# Design review: a nanobody against a Neisseriaceae peptidase

The starting design is a nanobody that sets all three CDR loops against a helix and the neighbouring strands of a Neisseriaceae peptidase. All structures and effects described here come from prediction rather than measurement, and real binding may differ.

Target sequence, possibly a single domain: MTLRALSLLAVSAALVSGSLTAAAAPHKHSRAISQAQAVKIAKKRVGGGRVTDIDHSDGRWEIEIRRGCTEYDVDVSSQSGRVIKVDTDNHCDD

Starting nanobody: DVQLQESGGGSVQAGGSLTLSCTASGLGSGIANVGWYRQAPGKERELIATITYDGTTKYKDSVQGRFIITRDNTGDNTKSTVTLQMNRLKPEDTAVYYCNTKSRKRNIETWGQGTRVTVSS

Numbering runs sequentially along each chain. In CDR1, Leu27 rests on target His56 and Trp61, and Ala32 on target Asp53 and Ile54. In CDR2, Tyr53 covers a hydrophobic patch formed by target Val39, Val51 and Ile54, while Asp54 pairs with target Lys43. CDR3 lays Arg104, Lys105 and Arg106 along an acidic surface that includes target Asp53, Asp55 and Glu62.

Each mutant is compared with the reference, the best design so far.

## 1. Asp54 to Gly

Changing Asp54 to Gly in CDR2 is predicted to be very harmful. Glycine can supply neither the salt bridge to target Lys43 nor the side-chain hydrogen bond to the backbone of target Val51, which may be why no reliable pose emerges.

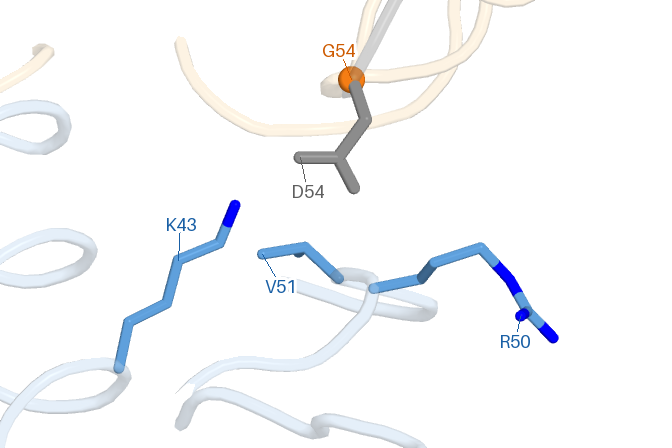
Asp54 to Gly laid onto the reference pose, with the old side chain gray, the new residue orange and target Lys43, Arg50 and Val51 blue. In every panel, a dashed line is a polar contact in that particular model; only those that persist from model to model count as bonds in the text.

## 2. Gly28 to Asp

Gly28 to Asp in CDR1 is predicted to be harmless, but brings no gain and is not kept. Glycine only grazes target His56, and aspartate stays similarly peripheral. Binder Lys105 loses its salt bridge to target Glu62 without evident net cost.

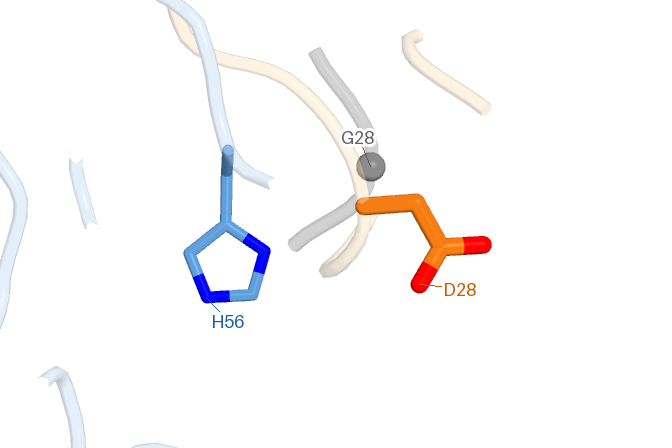
Gly28 to Asp beside target His56.

## 3. Ala32 to Tyr and Tyr53 to Val

With Ala32 to Tyr and Tyr53 to Val together, computed binding goes down sharply. Both original residues lean on target Ile54, and the mutant cannot be placed with confidence. Crowding at 32 and lost coverage at 53 are both plausible causes.

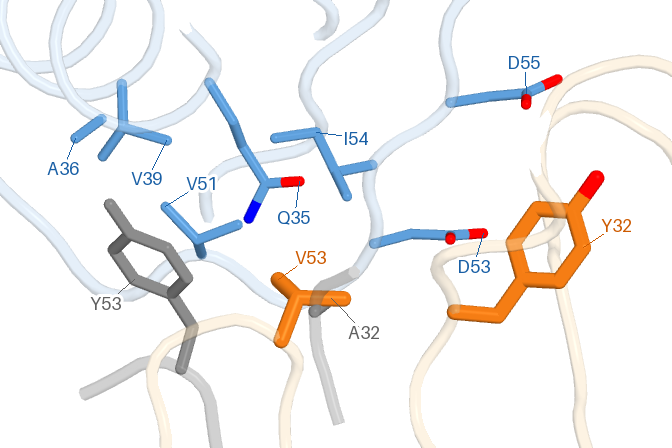
Ala32 to Tyr and Tyr53 to Val near target Val39, Val51, Asp53 and Ile54.

## 4. Tyr53 to Phe

Tyr53 to Phe comes out far behind in the prediction. The pose becomes uncertain, although phenylalanine retains the ring that covers target Val39, Val51 and Ile54. This suggests that the hydroxyl matters, but the packing contacts do not show why.

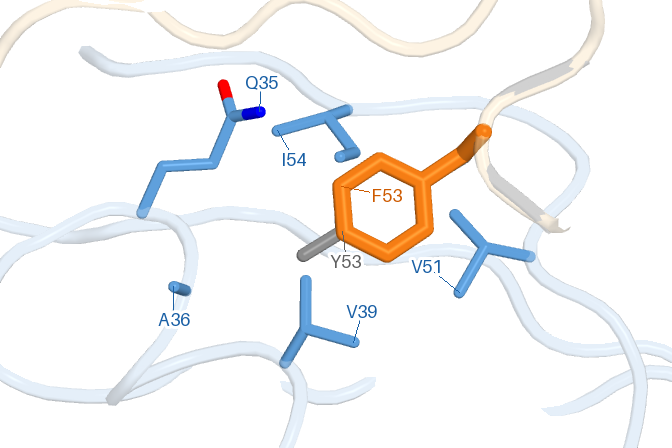
Tyr53 to Phe laid onto the reference pose, near target Gln35, Val39, Val51 and Ile54.

## 5. Asp54 to Trp

Asp54 to Trp is expected to reduce affinity greatly. A bulky neutral ring replaces the carboxylate that links target Lys43 and the Val51 backbone, and no convincing complex forms. Added surface apparently cannot stand in for those polar contacts.

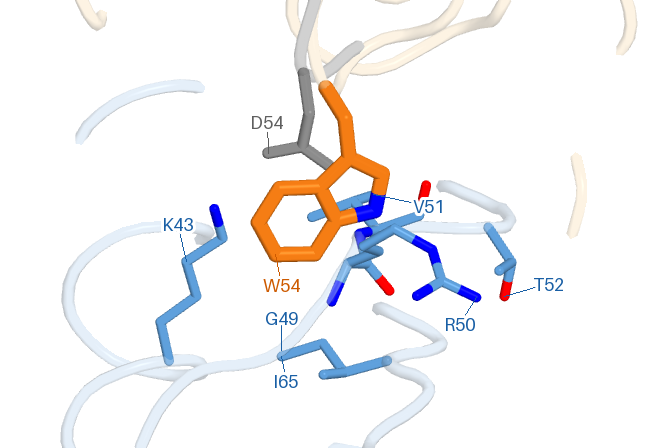
Asp54 to Trp laid onto the reference pose, near target Lys43, Arg50 and Val51.

## 6. Leu27 to Ala

Leu27 to Ala leaves computed binding about level, and the reference stands. Leucine lies against target His56 and Trp61 and hydrogen-bonds to His56 through its backbone, whereas alanine just brushes His56. These CDR1 contacts therefore seem dispensable.

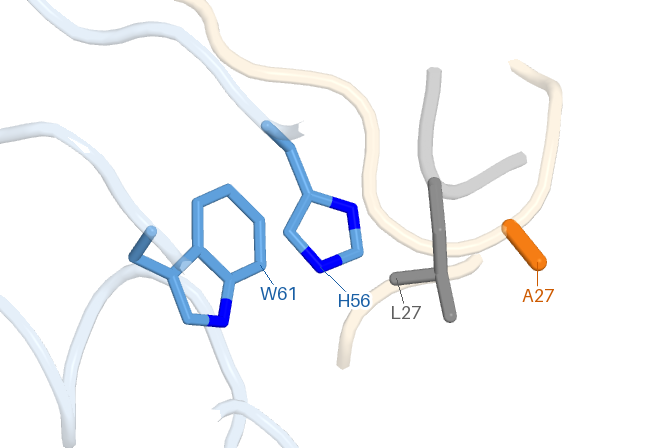
Leu27 to Ala beside target His56 and Trp61.

## 7. Ala32 to Gly

Computed binding falls steeply when Ala32 is changed to Gly. The methyl group that meets target Asp53 and Ile54 is gone, and the pose is no longer dependable. Lost packing, a more flexible CDR1 or both could be responsible.

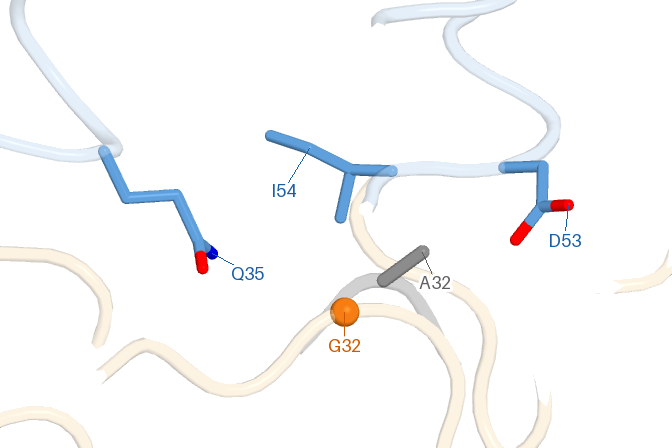
Ala32 to Gly with target Gln35, Asp53 and Ile54.

## 8. Gly30 to Phe and Tyr53 to Asp

Combining Gly30 to Phe with Tyr53 to Asp is predicted to be very harmful, and leaves the binding mode unresolved. Gly30 skims target Gln35, Trp61 and the strand from Ile54 to His56, where a ring may not fit. Aspartate at 53 would put a charge on the hydrophobic patch. Either could explain the loss.

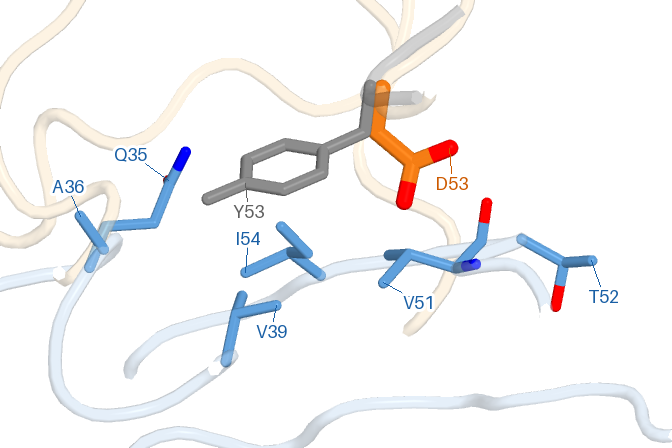
Tyr53 to Asp laid onto the reference pose, near target Val39, Val51 and Ile54.

## 9. Tyr53 to Glu and Asp54 to Glu

The mutant carrying Tyr53 to Glu and Asp54 to Glu comes out far behind in the prediction, with no trustworthy pose. Position 53 trades aromatic packing for charge. Position 54 stays acidic, but its extra length may misalign it with target Lys43 and Val51. The effects cannot be separated.

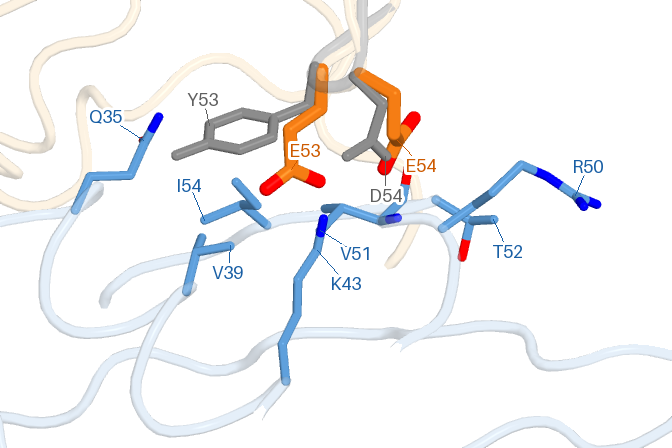
Tyr53 to Glu and Asp54 to Glu laid onto the reference pose, near target Val39, Lys43 and Val51.

## 10. Gly30 to Ser

Gly30 to Ser is expected to reduce affinity. Glycine makes only glancing contact around target Ile54 to His56, yet serine leaves the placement in doubt. CDR1 may need the clearance or the backbone angles that glycine allows.

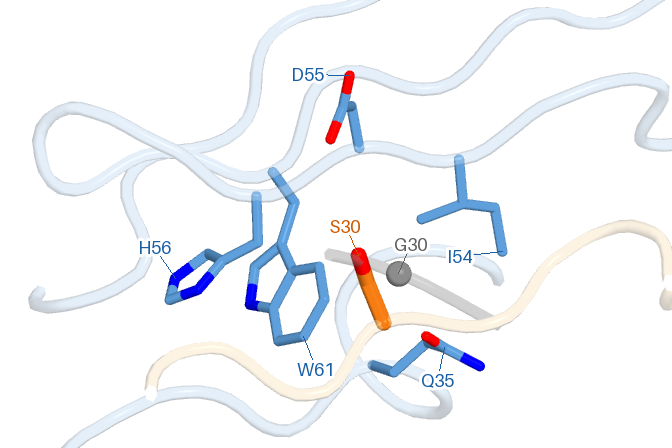
Gly30 to Ser among target Gln35, Ile54, Asp55, His56 and Trp61.

## 11. Arg104 to Lys

Arg104 to Lys in CDR3 is predicted to be helpful, and this mutant becomes the reference. Lysine keeps the backbone hydrogen bond to target Asp53, adds packing against it and forms a salt bridge with target Glu64. Since both residues are positive, the gain probably reflects the fit of the slimmer side chain.

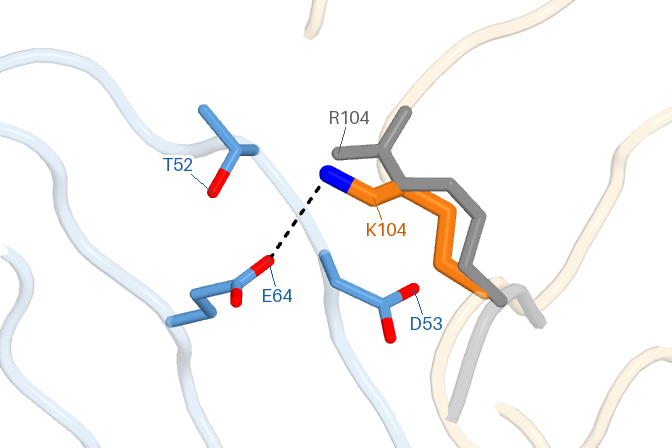
Arg104 to Lys with target Thr52, Asp53 and Glu64.

## 12. Lys104 to Tyr

With Lys104 to Tyr, computed binding goes down, so lysine stays. Tyrosine preserves the contacts with target Asp53 but gives up the Glu64 salt bridge, a likely cost on this acidic surface. Elsewhere, binder Asp54 gains packing on target Arg50, and binder Gly28 loses a backbone hydrogen bond to target His56.

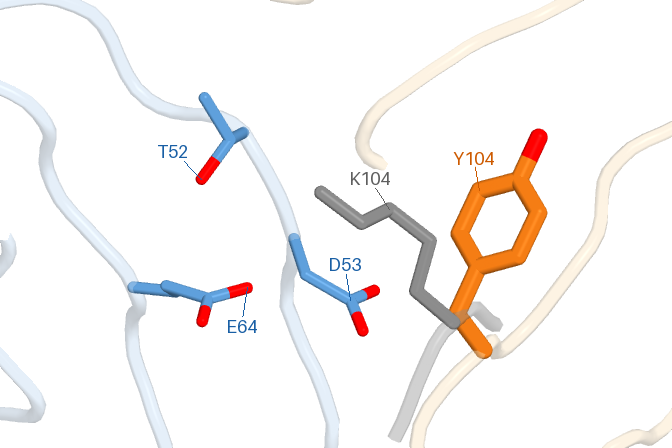
Lys104 to Tyr with target Thr52, Asp53 and Glu64.

## 13. Ser29 to Asp

Ser29 to Asp in CDR1 comes out about even in the prediction and is not carried forward. Serine hardly engages the target, while Asp29 makes a backbone hydrogen bond with target His56. Binder Gly28 loses its equivalent bond, so the exchange may simply cancel out.

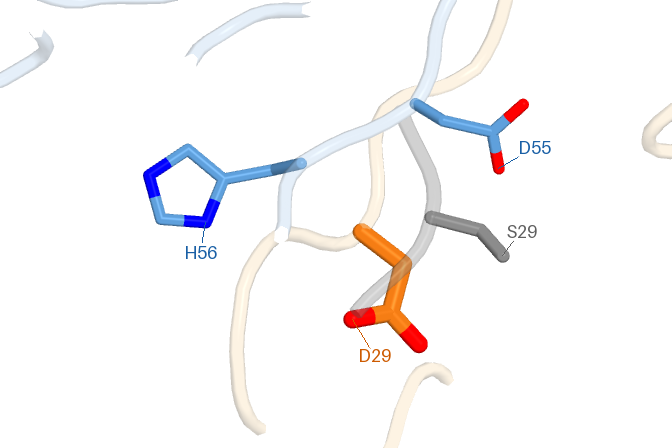
Ser29 to Asp beside target Asp55 and His56.

## 14. Ile31 to Tyr

Ile31 to Tyr is expected to reduce affinity severely. Isoleucine hydrogen-bonds through its backbone to Gln35 on the target helix, whereas the mutant finds no well-defined position. The large ring may push CDR1 out of shape.

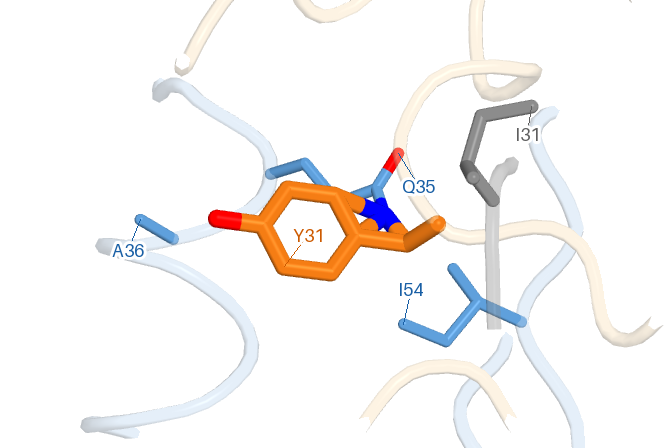
Ile31 to Tyr near target Gln35, Ala36 and Ile54.

## 15. Tyr53 to Leu and Arg106 to Lys

Tyr53 to Leu together with Arg106 to Lys is predicted to be very harmful, and the pose is unreliable. Leucine may cover the hydrophobic patch poorly, and lysine may not lie against target Asp55 as arginine does. Keeping hydrophobicity and charge is not enough, though neither mutation can be singled out.

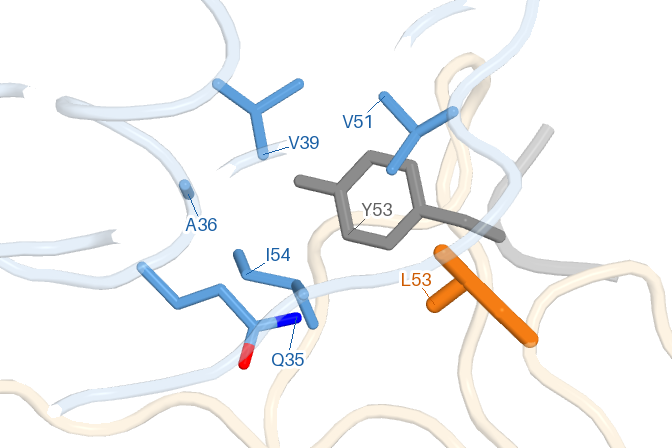
Tyr53 to Leu near target Val39, Val51 and Ile54.

## 16. Ile31 to Val

Computed binding goes up with Ile31 to Val, which joins Lys104 in the reference. The backbone hydrogen bond to target Gln35 persists, and the one between binder Gly28 and target His56 disappears, so the contacts do not explain the gain. Given the tyrosine result, a smaller side chain may let the loop settle more easily.

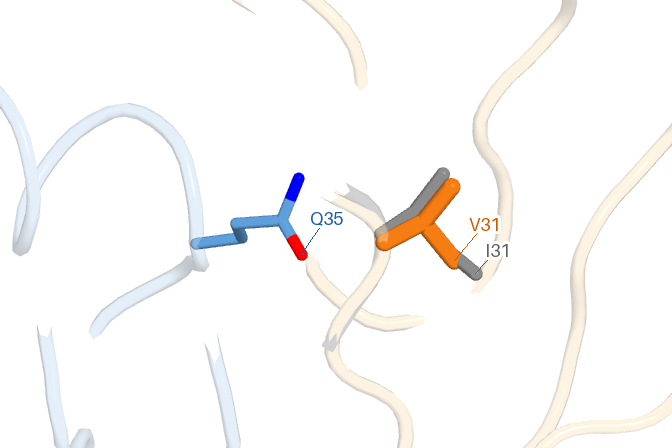
Ile31 to Val beside target Gln35.

## 17. Gly30 to Leu and Arg106 to Thr

Gly30 to Leu with Arg106 to Thr falls far behind in the prediction and yields no credible pose. Leucine adds bulk where even serine is disfavored. Threonine removes a long, positive side chain resting on target Asp55. Both may contribute.

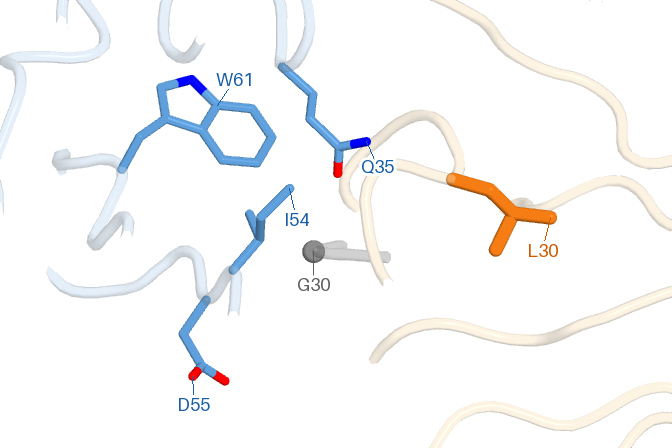
Gly30 to Leu laid onto the reference pose, near target Gln35, Ile54, Asp55 and Trp61.

## 18. Ser29 to Arg and Ser103 to Val

Ser29 to Arg with Ser103 to Val is expected to enhance affinity, and both are kept. Position 29 goes from marginal contact to a salt bridge with target Asp55. In CDR3, Val103 packs against that same aspartate in place of serine's hydrogen bond, while binder Arg106 stops packing on it. The gain could come from either mutation or both.

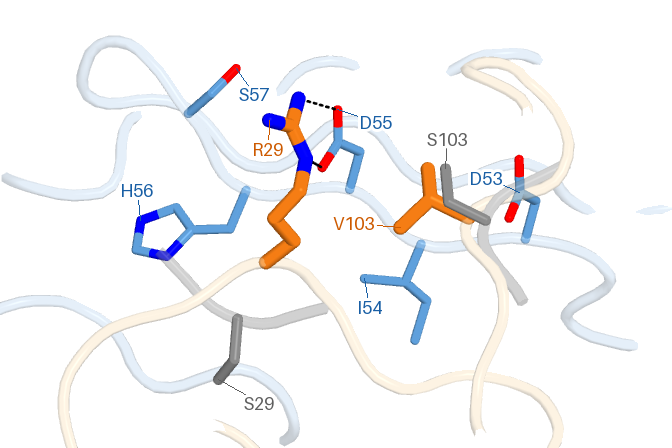
Ser29 to Arg and Ser103 to Val around target Asp53, Asp55 and His56.

## The final design and what the target favors

The best design carries Ser29 to Arg, Ile31 to Val, Ser103 to Val and Arg104 to Lys. It comes out far ahead of the start in the prediction, with a confidently modelled interface.

Final nanobody: DVQLQESGGGSVQAGGSLTLSCTASGLGRGVANVGWYRQAPGKERELIATITYDGTTKYKDSVQGRFIITRDNTGDNTKSTVTLQMNRLKPEDTAVYYCNTKVKKRNIETWGQGTRVTVSS

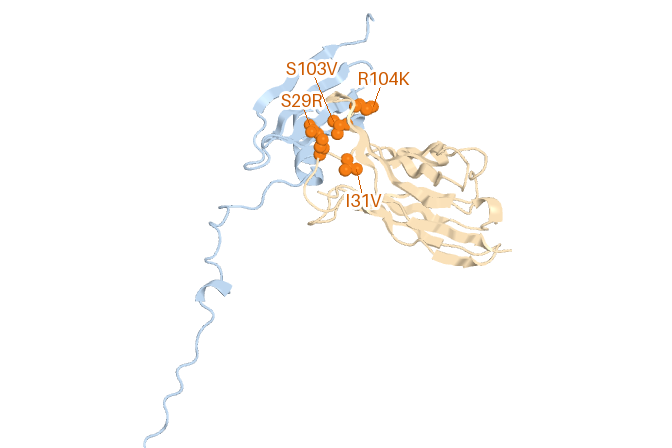
The final complex, with the target pale blue, the binder pale orange and side chains that differ from the start as orange spheres.

In CDR2, the predictions favor Tyr53 on the hydrophobic patch and Asp54 against target Lys43 and the Val51 backbone. Every mutant that alters either fares much worse, even with phenylalanine at 53.

In CDR1, they favor compact residues: Gly30, Val31 and Ala32, whose methyl group appears necessary. Side chains at 30 and bulk at 31 are best avoided. Positions 27 to 29 tolerate the substitutions tried and look the most open to change.

Across the acidic strands, the predictions favor well-placed positive side chains. Binder Lys105 and Arg106 pair with target Glu62, while binder Arg29, Val103 and Arg106 converge on target Asp55. Lysine is preferred over arginine or tyrosine at 104, although in the final model it contacts target Thr52 and Asp53 without the Glu64 salt bridge. Overall, the predictions favor preserving CDR2, keeping positions 30 to 32 small, and tuning charge and packing around target Asp53 and Asp55.